# Fitting a nanobody to the RRM domain of SCAF4

How do you grip a surface that is mostly polar? Our site, on the RRM domain of human SR-related and CTD-associated factor 4 (SCAF4), sets an acidic helix beside a strand, and a binder must compete with water for both. All structures and binding effects here come from computation, with nothing measured.

The target: TTLWVGQLDKRTTQQDVASLLEEFGPIESINMIPPRGCAYIVMVHRQDAYRALQKLSRGNYKVNQKSIKIAWALN

The starting nanobody: EVQLVESGGGLVQPGRSLTLSCAASGFDVSSYVMGWYRQAPGKQRELVAAIRGNITYTADSVKGRFTISRDNAKNSIYLQMNSLRPEDTALYYCAASEGAFFRGPYWGQGTQVTVSS

Backbone model:
């Protein structure tokens, strides 16, 4: 299951996104979409993606001083 | 050899602002998860804000009013506290951790913030 992280500040790098997710477990891939201000992330373990979504979706986290959104990516 | 020294606490009136500082020695603040906790009398210690790399966390109770920041050159972190309320009265602690975002094996001694009319 793929995560979508949006509202990324234009300075946000792949490493910033990796740092955001790595506490939840190993990351399989990150696909940055800079023109759209978002990234798609695949975690190695599905449970880690679920925990990341639950924790990061509360509106308490900023990356490069900009609040992020997180959701399941649309198929 | 690891040391965290908080400063900047004091007595302030509601609605005012205060900036807390935490100077670290024995490690680089840029390499750790740094945070501010607080403990009011009769309450459990709670995480107020944390910073790691370019990522910050702010607890719901202070979101919009408190801002954590880091100055790598001074090896310090700060907590800007705006629109202070009596319920913000607490002993504020600086903390450092290599691990989970909200855990610290290292603590400062704390700095008292009292908000009273």

Numbering is sequential along each chain, not by antibody convention. Mutations are always in the nanobody, which starts as the running best and engages the target mainly through CDR2.

## N54D + T56K + F102L

Asn54 hydrogen-bonds to target Asp16 and pairs backbones with target Asn64, as Thr56 does with target Lys62. Phe102 grazes target Lys55. The modelled interface deteriorates sharply. No reliable pose emerges, possibly because Asp54 brings negative charge toward target Asp16.

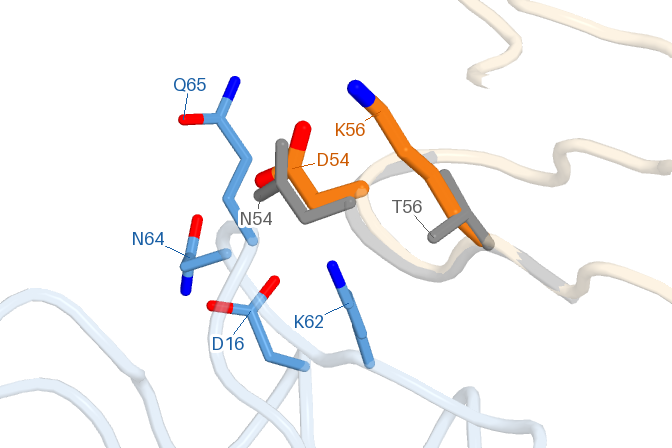
N54D + T56K, overlaid on the earlier pose near target Asp16, Lys62, Asn64 and Gln65, with old side chains gray, new ones orange and target residues blue. Each close-up shows one of several predicted models, with close polar atoms joined by dashes; the discussion ignores those that don't recur across predictions.

## G53R + T58D + F102R

Gly53 has no stable partner, Thr58 bonds through its backbone to target Asn60, and Phe102 brushes target Lys55. This mutant is predicted to bind more tightly and becomes the running best. Arg53 forms a salt bridge with target Asp16 and a hydrogen bond to target Ser19, Asp58 keeps the backbone bonds, and Arg102 is unengaged. A cation plausibly suits the acidic helix, though its effect is not isolated.

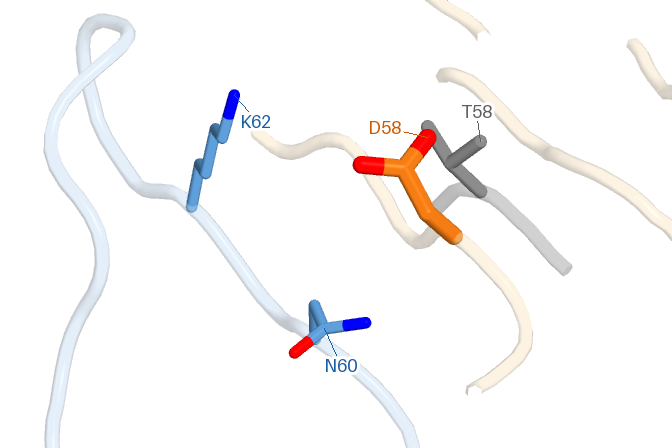
T58D beside target Asn60 and Lys62.

## I55V

Ile55 rests against target Ser19 and Leu20. With valine, predicted binding is much weaker. Val55 touches the same pair, but nanobody Arg52 loses its bond to the target's Ser19 backbone. One carbon fewer may loosen the fit.

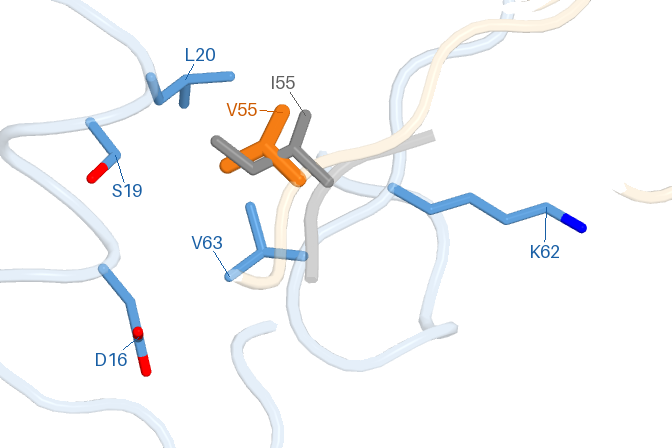
I55V among target Asp16, Ser19, Leu20, Lys62 and Val63.

## A59S

Ala59 only skims target Asn60. The modelled interaction gets stronger, so we carry serine forward. Ser59 makes no lasting contact, while nanobody Asp58 gains packing against target Asn60 and nanobody Lys63 loses it. The benefit may be indirect.

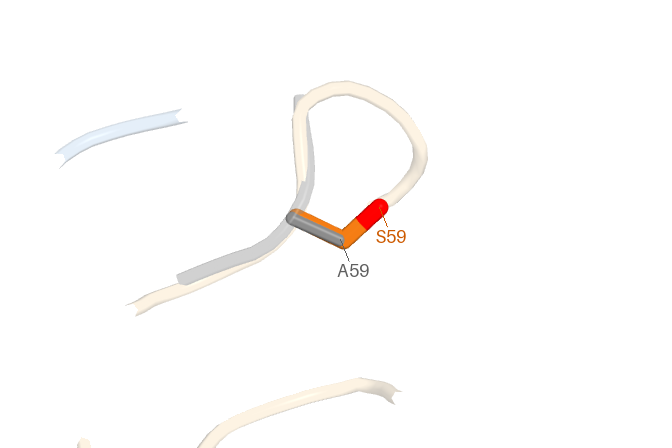
A59S, with no target residue close enough to draw.

## R53Y + Y57L + S59F

Arg53 now just grazes target Gln15 and Ser19, Tyr57 lies against target Tyr61, and Ser59 is free. By the model, this mutant is far less likely to bind. It finds no dependable pose, perhaps through lost aromatic packing or added bulk.

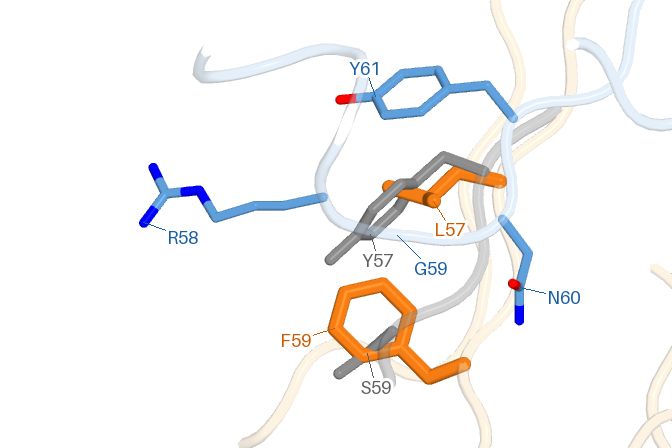
Y57L + S59F near target Arg58, Gly59, Asn60 and Tyr61.

## R52L + T56Q + D58T

Arg52 makes a salt bridge with target Glu22 and bonds to the target's Ser19 backbone. Thr56 and Asp58 pair with target Lys62 and Asn60. The modelled interaction gets much weaker. Leu52 hardly reaches the target, and losing arginine's bonds probably outweighs the gains, which include Gln56 bonding to target Gln65 and nanobody Arg53 taking over the salt bridge.

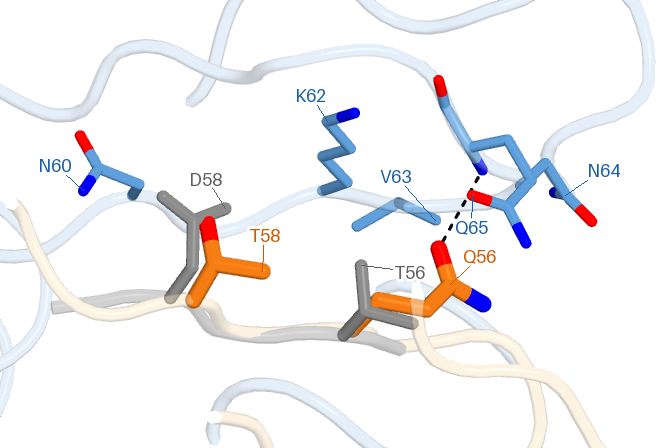
T56Q + D58T along target Asn60, Lys62 and Gln65.

## R53H + T56I + Y57Q

Arg53 skims the helix, Thr56 pairs with target Lys62, and Tyr57 leans on target Tyr61. The combination is predicted to be very harmful. The replacements keep similar contacts, but nanobody Arg52 switches from target Glu22 to Glu23. That shift or the missing ring at 57 could be responsible.

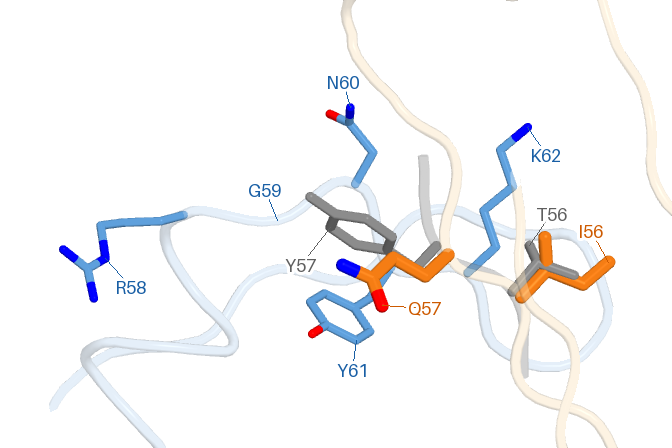
T56I + Y57Q facing target Arg58 through Lys62.

## Y57F

Now Tyr57, against target Tyr61, loses just its hydroxyl. Predicted binding is essentially unchanged, and the running best keeps tyrosine. Phe57 contacts target Gly59 and Tyr61, suggesting that the ring is enough.

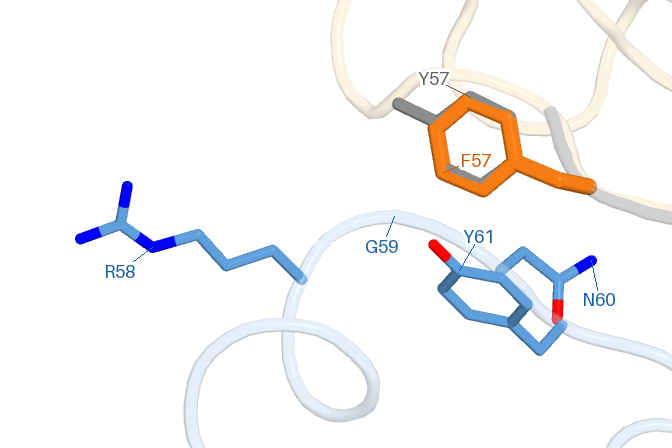
Y57F beside target Arg58, Gly59, Asn60 and Tyr61.

## I55V, with Ser59 present

Ile55 still sits on target Ser19 and Leu20. On shortening it, the modelled interface deteriorates badly. Valine retains both neighbours, and nanobody Arg52 adds packing against target Glu22, so the contacts alone don't explain the loss.

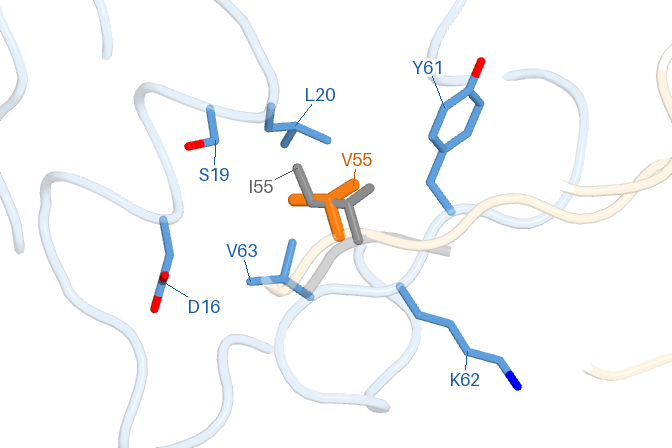
I55V with target Ser19, Leu20, Tyr61 and Val63.

## R52L + T56V + D58E

Arg52 holds target Ser19 and Glu22, while Thr56 and Asp58 line the target strand. This mutant is predicted to bind far more weakly. Val56 and Glu58 preserve the backbone pairing, but Leu52 is disengaged. Both mutants carrying R52L point toward a need for arginine, though neither isolates it.

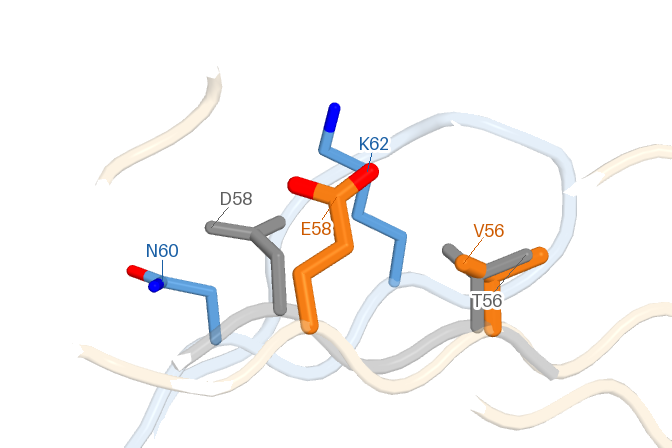
T56V + D58E opposite target Lys62 and Asn60.

## V33G + N54T + A100G

Asn54 bonds to target Asp16 and Asn64, whereas Val33 and Ala100 lack regular partners. The modelled interface improves, and all three mutations join the running best. Thr54 keeps the bond to target Asp16 and the backbone pairing, and adds packing against that aspartate. The glycines make no stable contact but might let the loops settle, so we cannot assign credit.

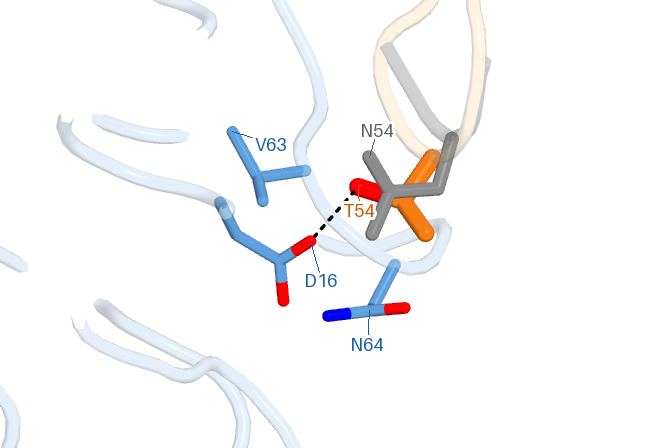
N54T near target Asp16, Val63 and Asn64.

## I55N

Ile55, against target Ser19 and Leu20, becomes a polar residue of similar size. The model makes binding much less likely. No convincing pose remains, presumably because an amide gives up water without finding a partner in leucine's hydrocarbon.

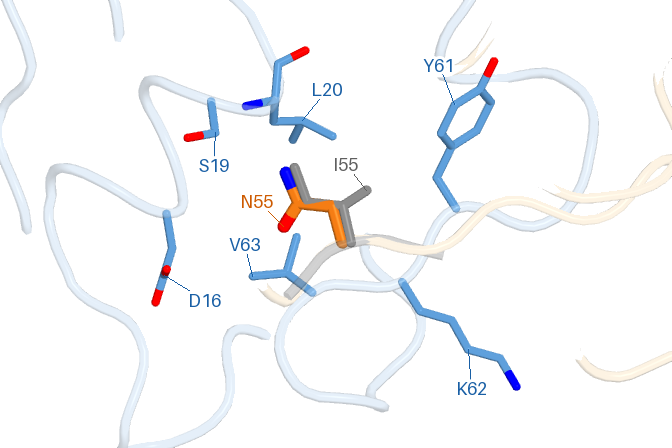
I55N amid target Ser19, Leu20, Tyr61 and Val63.

## T54N + I55V + Y57F

On the target, Thr54 engages Asp16 and Asn64, Ile55 meets Ser19 and Leu20, and Tyr57 covers Gly59 and Tyr61. The modelled interaction gets weaker. All those partners remain. Given the single mutants, valine is the likeliest cause.

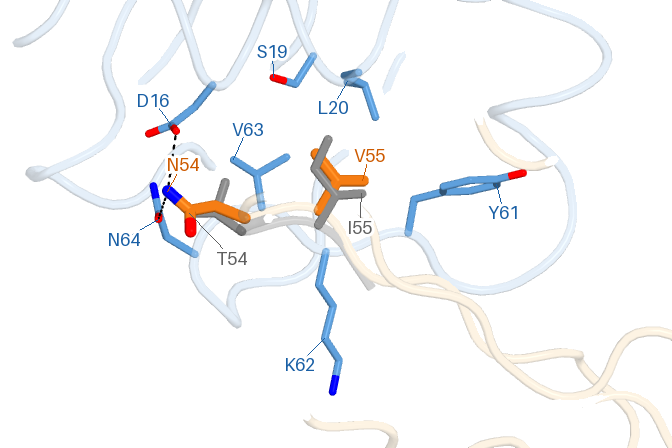
T54N + I55V near target Asp16, Ser19, Leu20 and Asn64.

## T54E + Y57R + F101P

Thr54 bonds to target Asp16, while Tyr57 and Phe101 both touch target Tyr61. Predicted binding falls steeply. Arg57 hydrogen-bonds to that tyrosine, but Pro101 lets go and Glu54 loses the aspartate. Charge repulsion and lost aromatic packing are both plausible.

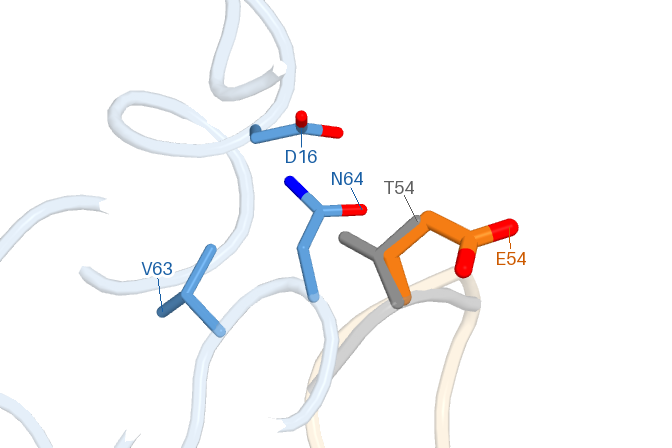
T54E beside target Asp16, Val63 and Asn64.

## I55V, with Thr54 present

Ile55 again starts against target Ser19 and Leu20. The mutation is predicted to be harmful, though less severely than when it stood alone before. Val55 reaches both residues but probably fills the space less well.

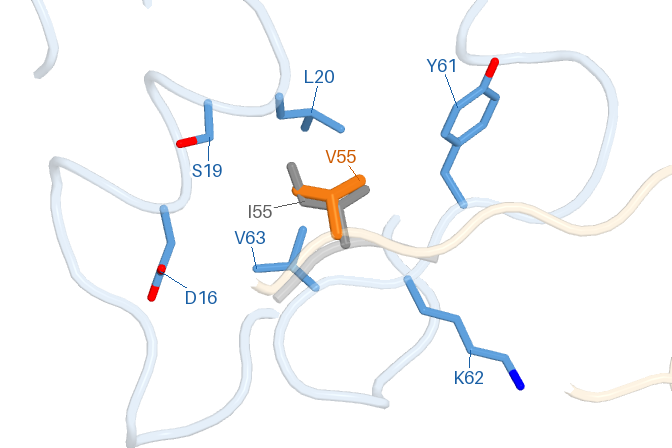
I55V surrounded by target Asp16, Ser19, Leu20 and Val63.

## R53S + T54A + Y57L

Arg53 bonds to target Ser19, Thr54 to target Asp16, and Tyr57 spans target Gly59 and Tyr61. The modelled interface deteriorates greatly. Ser53 loses contact, Ala54 retains only backbone pairing, and Leu57 touches only the tyrosine. The smaller side chains seem to surrender too much together.

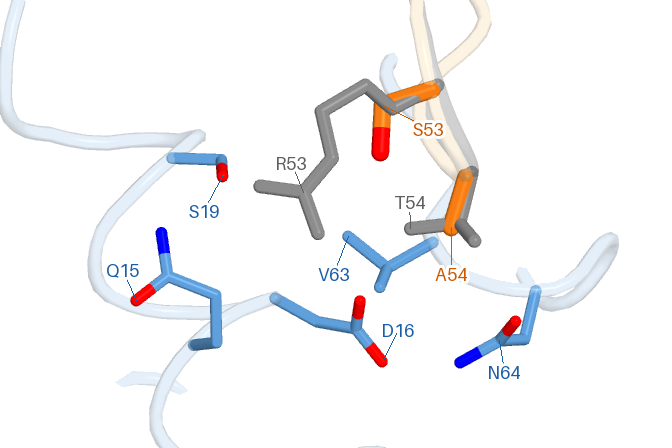
R53S + T54A near target Gln15, Asp16, Ser19 and Asn64.

## D28A + T54N + G99R

Asp28 and Gly99 have no consistent partners, and Thr54 meets target Asp16 and Asn64. The mutations are predicted to be harmless, without displacing the running best. Asn54 hydrogen-bonds to both partners and appears an adequate substitute, while Ala28 and Arg99 stay uninvolved.

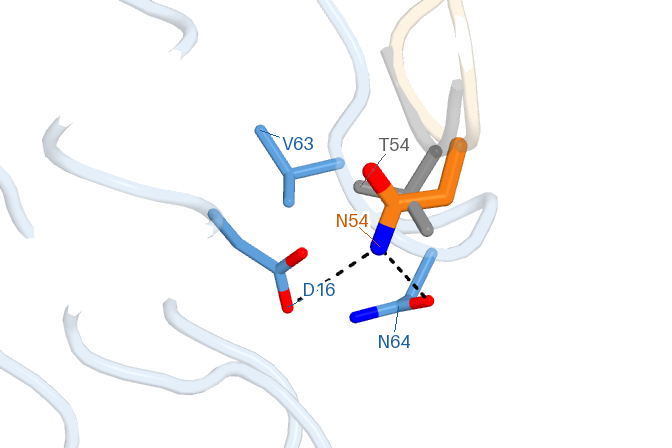
T54N beside target Asp16, Val63 and Asn64.

## S31D + T54N + Y57F

Ser31 is unengaged, Thr54 contacts target Asp16 and Asn64, and Tyr57 lies on target Gly59 and Tyr61. The modelled interaction holds about level, so the running best stands. Asp31 stays free, while Asn54 and Phe57 keep the same partners, which likely explains the tolerance.

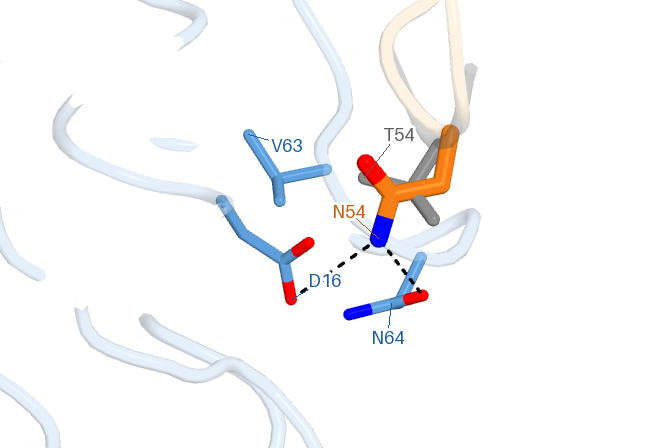
T54N facing target Asp16, Val63 and Asn64.

## The final design

The overall best carries V33G + G53R + N54T + T58D + A59S + A100G + F102R. It is predicted to bind much more tightly than the start, with moderate confidence in the modelled interface.

Its sequence: EVQLVESGGGLVQPGRSLTLSCAASGFDVSSYGMGWYRQAPGKQRELVAAIRRTITYDSDSVKGRFTISRDNAKNSIYLQMNSLRPEDTALYYCAASEGGFRRGPYWGQGTQVTVSS

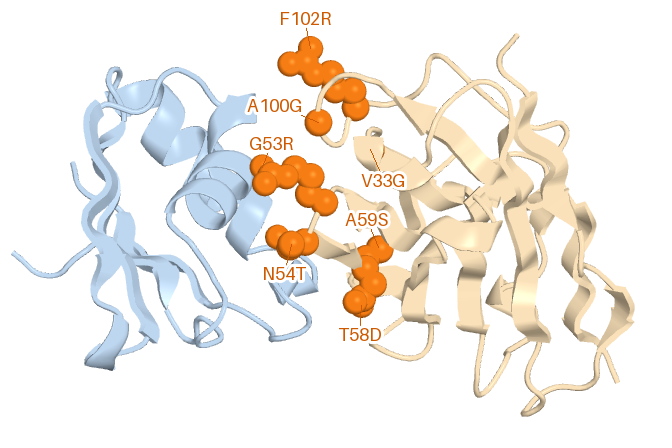
The final complex, with the target pale blue, the nanobody pale orange and mutated side chains as orange spheres.

## What this target wants

The predictions favor a CDR2 that pairs its backbone at 54, 56 and 58 with target Asn64, Lys62 and Asn60. That pairing survives in several poorer mutants, so side chains matter too. The clearest preference is isoleucine at 55, against target Ser19 and Leu20.

With less certainty, since the evidence comes mostly from combined mutations, they favor arginine at 52 for target Glu22 and at 53 for target Ser19. Position 54 suits a neutral hydrogen-bonder, threonine or asparagine, beside target Asp16. Position 57 suits tyrosine or phenylalanine against target Tyr61, which nanobody Phe101 also touches. Serine at 59 helps without a direct contact.

By the model, avoid shrinking position 55 or making it polar, and be wary of an acid at 54, of losing the arginine at 52, and of removing the ring at 57.